Student: The target is a VCBS repeat-containing protein from Nitrospirales.

Target sequence: MSAPAEEVAIALLTQNTNTNPHKNQDLNGDGKADLIWRNATSGAVAIWLMNGLTITSTSFPDSAPTAWDIQAVGDLNGDGKSDVIWRNNSNRAVAVWLMNGATITFTTFPGAPSTDWKIQ

Starting minibinder sequence: LTRLELAALLHMRRAGLAFEKIAETADELRYRQVSFPEVILTARRVGDRVKARETYNGDESMGKPVAYNL

Predicted complex (target, then binder):
């Protein structure tokens, strides 16, 4: 598998901005950033849909095993709504959740590039 | 094509990944991803619908099922 080549398009759409994995996260396509939260103990994922400083919606779409870390958020399928890119912290696997607001609409595992390759 | 086969094909097209069939029953098709064999795509009859999902190393918690209206 040519993992770095497949990851280039994802990296161009998403960025790990050092310390804030939730940056540039427009989950419902309204042009305003939203927040994704990760409960480090339970593995729960929570979403605040935001309008400026106001929380317009709080939801819990699902959980993911704690071995999976959110690596990037960005629009992978071109629908104007940010999606979630995960990496397994034990074995290099990458998972994708396509999102529509707080709803997971599709999941897939595109590959497992070496951890020497970092999602940007 | 059966509904199971069509759901699997739609899933594979949406993922953009190559899969090969490894098992078939009346209610279920299973495929292994060619480049990433720890990943299994399962298309299964669930009531009146067909659902498909991928699992990684048999873990059913990360890959979420999608219902296909066929």
């Amino acid at each position: 598998m040519s993992a770095p080549a497949e990851e280039v398009a994802i990296a161009l759409l998403t960025q790990n901005t050092n310390t804030n994995p939730h940056k540039n996260q427009d989950l419902n396509g309204d042009g305003k950033a939203d927040l994704i939260w990760r409960n480090a103990t339970s593995g729960a994922v929570a979403i605040w849909l935001m309008n400026g400083l106001t929380i317009t919606s709080t939801s819990f779409p699902d959980s993911a095993p704690t071995a999976w870390d959110i690596q990037a958020v960005g629009d992978l399928n071109g629908d104007g709504k940010s999606d979630v890119i995960w990496r397994n912290n034990s074995n290099r696997a990458v998972a994708v959740w396509l999102m529509n607001g707080a709803t997971i609409t599709f999941t897939t595992f595109p590959g497992a590039p070496s951890t020497d390759w970092k999602i940007q | 094509l059966t509904r199971l086969e069509l759901a699997a094909l739609l899933h594979m097209r949406r993922a953009g990944l190559a899969f090969e069939k490894i098992a078939e029953t009346a209610d279920e098709l299973r495929y292994r991803q060619v480049s990433f064999p720890e990943v299994i795509l399962t298309a299964r009859r669930v009531g009146d619908r067909v659902k498909a999902r991928e699992t990684y190393n048999g873990d059913e918690s990360m890959g979420k099922p999608v219902a296909y209206n066929l």

Tutor: Every structure and effect described here is a computed prediction, not a measurement.

Student: What does p.Phe36Ile do in a binder loop?

Tutor: This candidate ranks higher and becomes the baseline. Phenylalanine lies against target Ala93, Phe109, Gly111 and Ala112, while isoleucine keeps only Gly111. Binder Tyr56 picks up target Ala112, but two hydrogen bonds elsewhere disappear, so the contacts don't readily explain the gain.

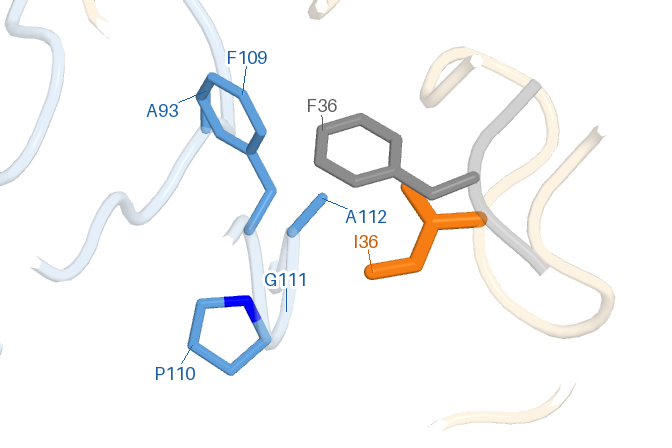
The p.Phe36Ile change, old side chain gray and new orange, with target Ala93, Phe109, Gly111 and Ala112 in blue. Each close-up shows one of several predicted models, with close polar atoms joined by dashes; only those that persist from model to model count as bonds in the text.

Student: And p.Leu17Glu, in another loop?

Tutor: It is predicted to be tolerated, with no real gain, so the baseline keeps leucine. Both side chains only graze the target around Pro110, which may be why the charge matters little.

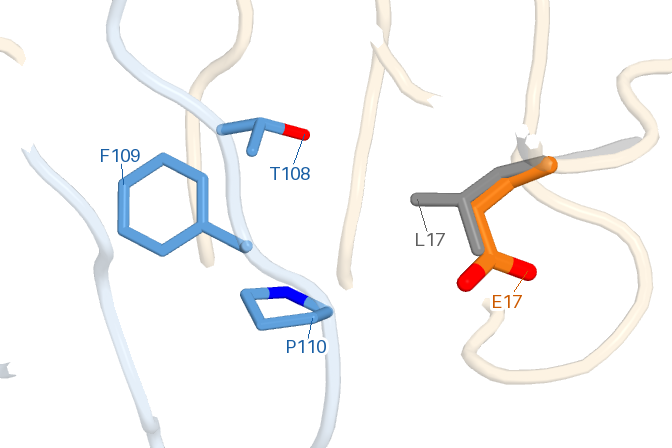
The p.Leu17Glu change beside target Thr108, Phe109 and Pro110.

Student: How does the loop change p.Lys64Leu fare?

Tutor: It ranks lower. Leucine keeps the contact with target Ile104 and the backbone hydrogen bond to Thr107, but loses target Trp97 and the salt bridge to target Asp62. The missing positive charge is a likely cause.

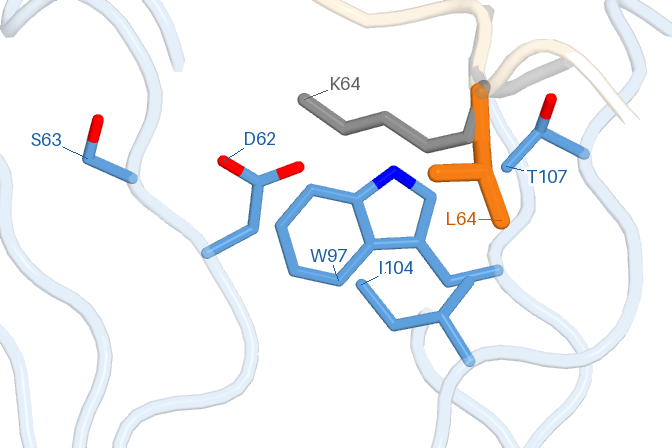
The p.Lys64Leu change with target Asp62, Trp97, Ile104 and Thr107.

Student: What about p.Tyr56Trp, on the binder's fourth strand?

Tutor: That is a predicted gain, and it joins Ile36 in the baseline. Tryptophan retains tyrosine's contacts with target Asn91, Ala93, Phe109 and Ala112, and here also reaches Arg92. The larger ring probably covers this patch more fully, although binder Met62 and Lys64 give up some contacts.

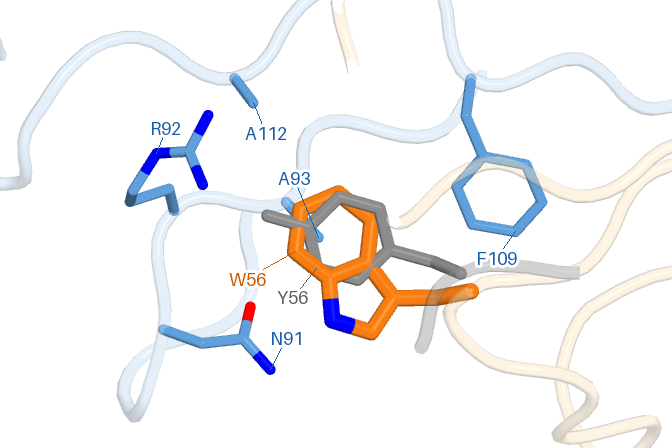
The p.Tyr56Trp change with target Asn91, Arg92, Ala93, Phe109 and Ala112.

Student: What happens back in the loop with p.Leu17Tyr?

Tutor: Predicted affinity is lower. Tyrosine rests on target Pro110, which leucine only brushes, but binder Arg14 loses a hydrogen bond to target Thr105. Fitting the ring may disturb the neighbouring helix.

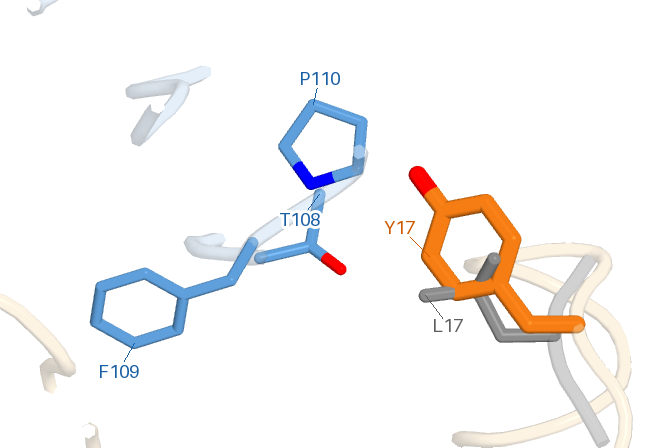
The p.Leu17Tyr change beside target Thr108, Phe109 and Pro110.

Student: And p.Arg14Tyr, in the first helix?

Tutor: It ranks about level with the baseline, so arginine stays. Tyrosine gives up both hydrogen bonds to target Thr105, keeps Phe106 and adds Leu98. The new packing may offset the lost bonds.

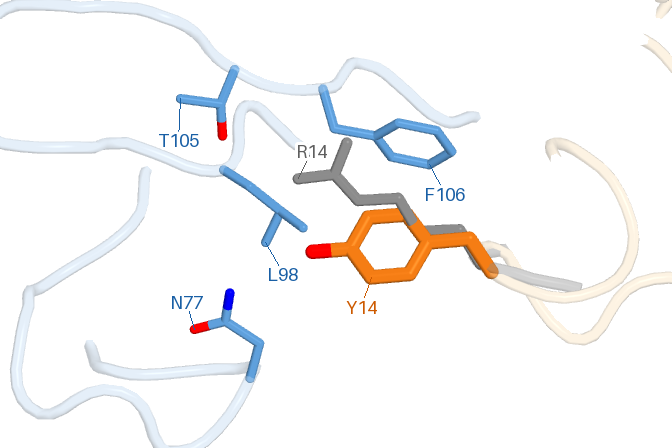
The p.Arg14Tyr change with target Leu98, Thr105 and Phe106.

Student: What does p.His11Phe do in that helix?

Tutor: It is predicted to be advantageous, and the baseline now carries Phe11, Ile36 and Trp56. Either ring sits against target Phe106. With the partner unchanged, the likely explanation is that a nonpolar ring suits it better than polar histidine.

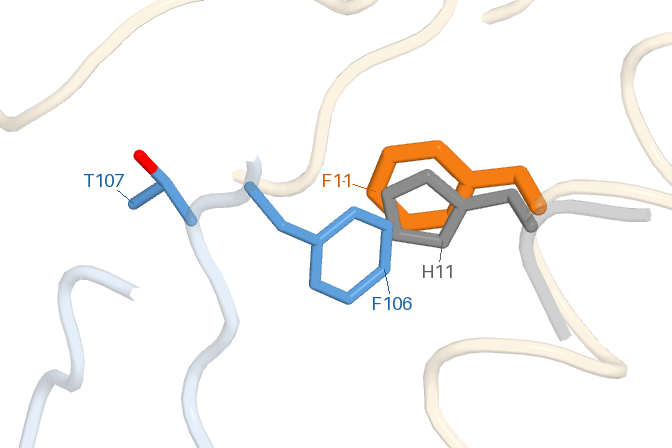
The p.His11Phe change beside target Phe106 and Thr107.

Student: How about p.Ala67Ile, on the fifth strand?

Tutor: This candidate ranks lower. Neither residue touches the target consistently, and binder Met62 and Lys64 actually gain interactions, so the contacts leave the loss unexplained.

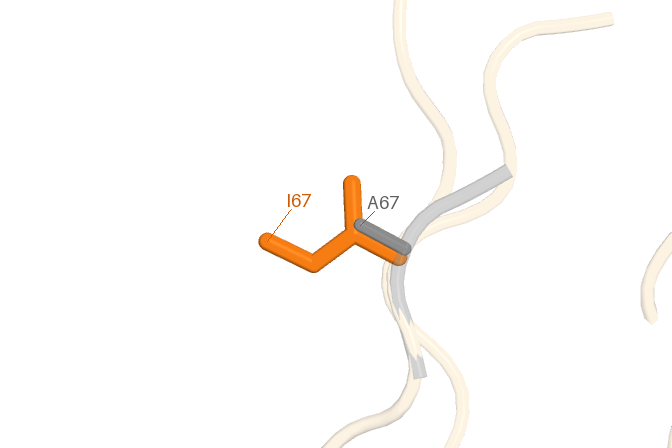
The p.Ala67Ile change, with no target residue near enough to draw.

Student: What comes of p.Trp56Ile?

Tutor: A large predicted loss. Tryptophan spans target Asn91, Ala93, Phe109 and Ala112, whereas isoleucine reaches only Phe109. Being hydrophobic seems insufficient here without the breadth of a ring.

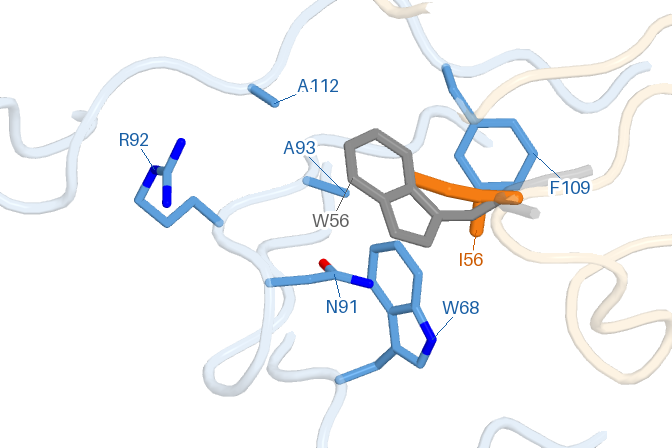
The p.Trp56Ile change with target Asn91, Ala93, Phe109 and Ala112.

Student: And p.Ala15Glu, in the first helix?

Tutor: It ranks far lower. Glutamate keeps alanine's contact with target Phe106 and adds a hydrogen bond to Thr108, but binder Arg14 loses both bonds to target Thr105, and binder Trp56 loses target Asn91. A longer, charged side chain probably fits poorly so close to the aromatic ring.

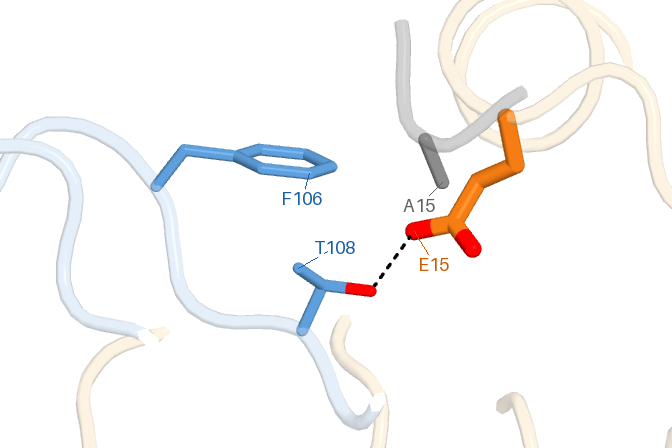
The p.Ala15Glu change beside target Phe106 and Thr108.

Student: What does p.Arg14Tyr do on the present baseline?

Tutor: Now it is predicted to be very damaging. Tyrosine again trades the bonds to target Thr105 for contact with Leu98, but this time binder Lys64 also loses target Ile104 and its backbone bond to Thr107. The two baselines differ only at binder position 11, so perhaps Phe11 and Tyr14 crowd each other around target Phe106.

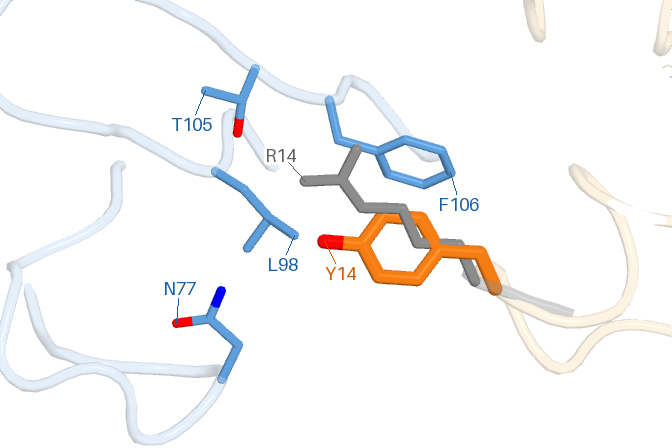
The p.Arg14Tyr change with target Leu98, Thr105 and Phe106.

Student: How does the loop change p.Ser61Leu turn out?

Tutor: Predicted affinity is much lower. Both residues touch target Pro65, and a few contacts appear elsewhere, so the contacts offer no clear cause. The loop may need something small or polar there.

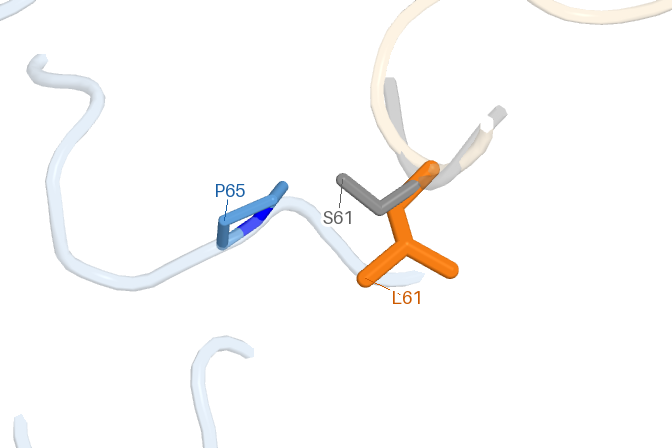
The p.Ser61Leu change beside target Pro65.

Student: What about p.Glu54Leu, on the fourth strand?

Tutor: It ranks far below the baseline. Glutamate lies against target Thr108 and Phe109, hydrogen bonding to Thr108 and to the backbone of Phe109. Leucine preserves the packing but can make neither bond, which suggests that the polar tip matters.

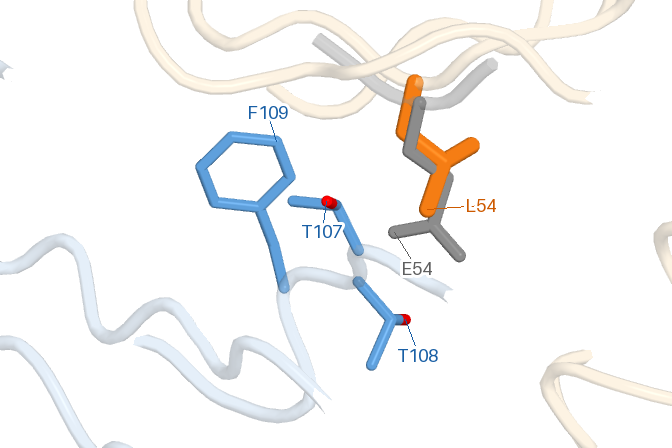
The p.Glu54Leu change with target Thr107, Thr108 and Phe109.

Student: And p.Glu54Ser?

Tutor: That also brings a large predicted loss. Serine is polar but apparently too short: it only skims target Thr107, Thr108 and Phe109, giving up the packing along with both hydrogen bonds.

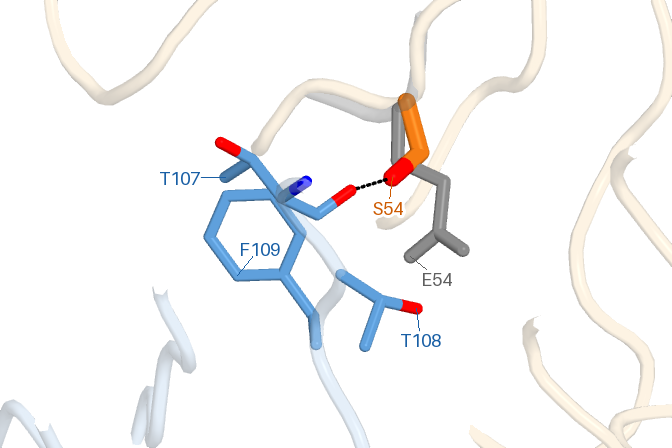
The p.Glu54Ser change with target Thr107, Thr108 and Phe109.

Student: Where does p.Trp56Arg rank?

Tutor: Far lower. Arginine hydrogen bonds to target Asn91 and touches Ala93, but leaves Phe109 and Ala112. The salt bridge from binder Glu38 to target Arg92 also goes. A flexible cation probably covers this patch poorly, and it may repel that target arginine.

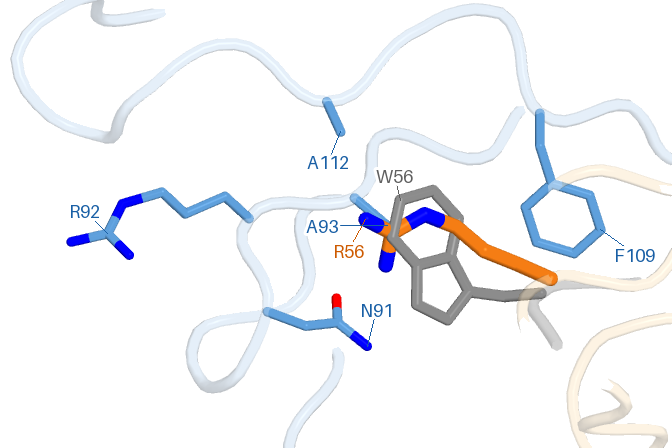
The p.Trp56Arg change with target Asn91, Arg92, Ala93, Phe109 and Ala112.

Student: What is the effect of p.Arg14Lys?

Tutor: It is predicted to be tolerated, ranking about the same, and arginine stays. Lysine still lies against target Phe106 but makes neither bond to Thr105. Those bonds therefore look dispensable, and their loss alone is unlikely to explain the earlier drops.

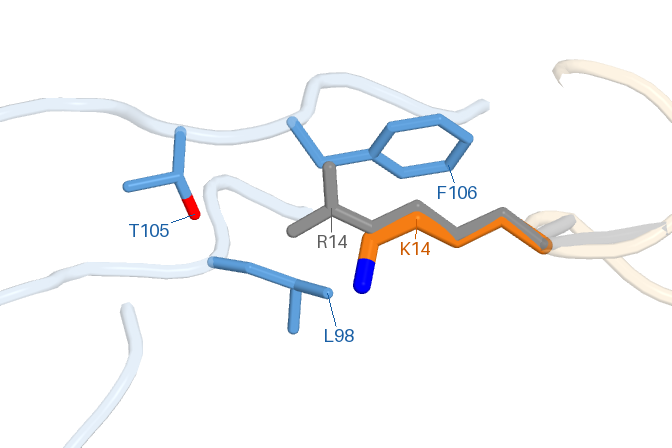
The p.Arg14Lys change with target Leu98, Thr105 and Phe106.

Student: How about p.Glu54His?

Tutor: Predicted affinity falls sharply. Histidine keeps the packing on target Thr108 and Phe109 and even the hydrogen bond to Thr108, but lacks the one to the Phe109 backbone. All three replacements for glutamate lose that bond, which points to its importance, although all three also remove the negative charge.

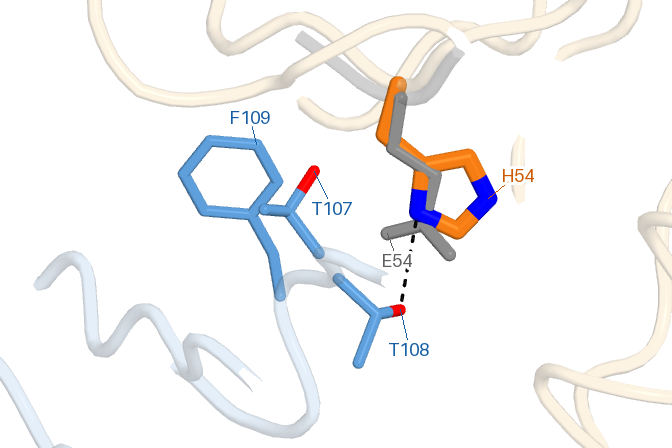
The p.Glu54His change with target Thr107, Thr108 and Phe109.

Student: And p.Val66Ile, on the fifth strand?

Tutor: It ranks lower, so valine stays. Both side chains meet target Phe106, and the contacts show no difference to account for the result. There may be little room for an extra carbon.

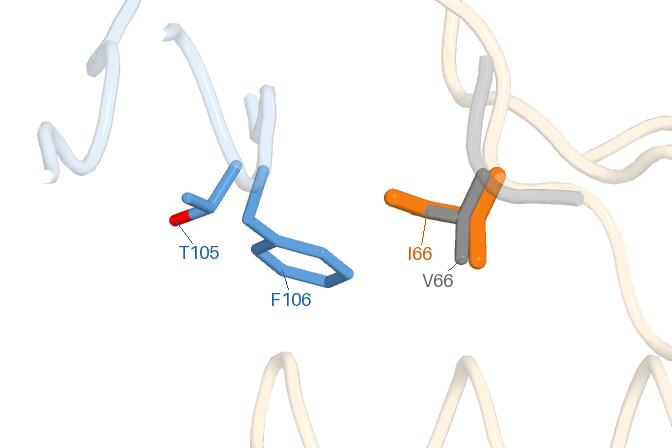
The p.Val66Ile change beside target Thr105 and Phe106.

Student: Which candidate is best overall?

Tutor: The one combining p.His11Phe, p.Phe36Ile and p.Tyr56Trp. It ranks far higher than the start, and its interface is predicted with confidence.

Final sequence: LTRLELAALLFMRRAGLAFEKIAETADELRYRQVSIPEVILTARRVGDRVKARETWNGDESMGKPVAYNL

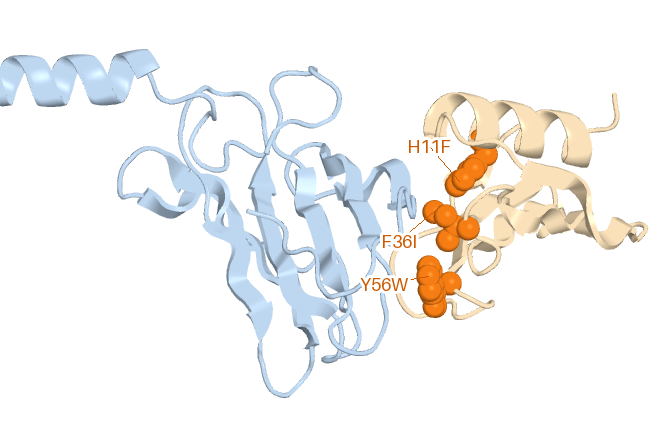
The final complex, target pale blue and binder pale orange, with the side chains that differ from the start as orange spheres.

Student: So what does this target want from a binder?

Tutor: The predictions favor covering two target rings, Phe106 and Phe109. Around the first, the binder does best with a nonpolar ring at 11, a small alanine at 15, valine at 66 and a flexible cation, arginine or lysine, at 14. At the second, they favor a broad aromatic at binder position 56, with tryptophan ahead of tyrosine, and glutamate at 54 to hydrogen bond with target Thr108 and the Phe109 backbone.

In the binder's loops, they prefer isoleucine to phenylalanine at 36, serine to leucine at 61, and lysine at 64, opposite target Asp62. Binder Val39 touches target Phe109, binder Glu38 pairs with target Arg92, and binder Met62 nestles among target Trp68, Trp86 and Trp97, but no candidate tests those three positions.

The predictions argue against removing the ring at binder position 56, replacing Glu54, dropping the charge at 64 or pairing Tyr14 with Phe11. They also disfavor glutamate at 15, tyrosine at 17 and extra hydrophobic bulk at 61, 66 or 67.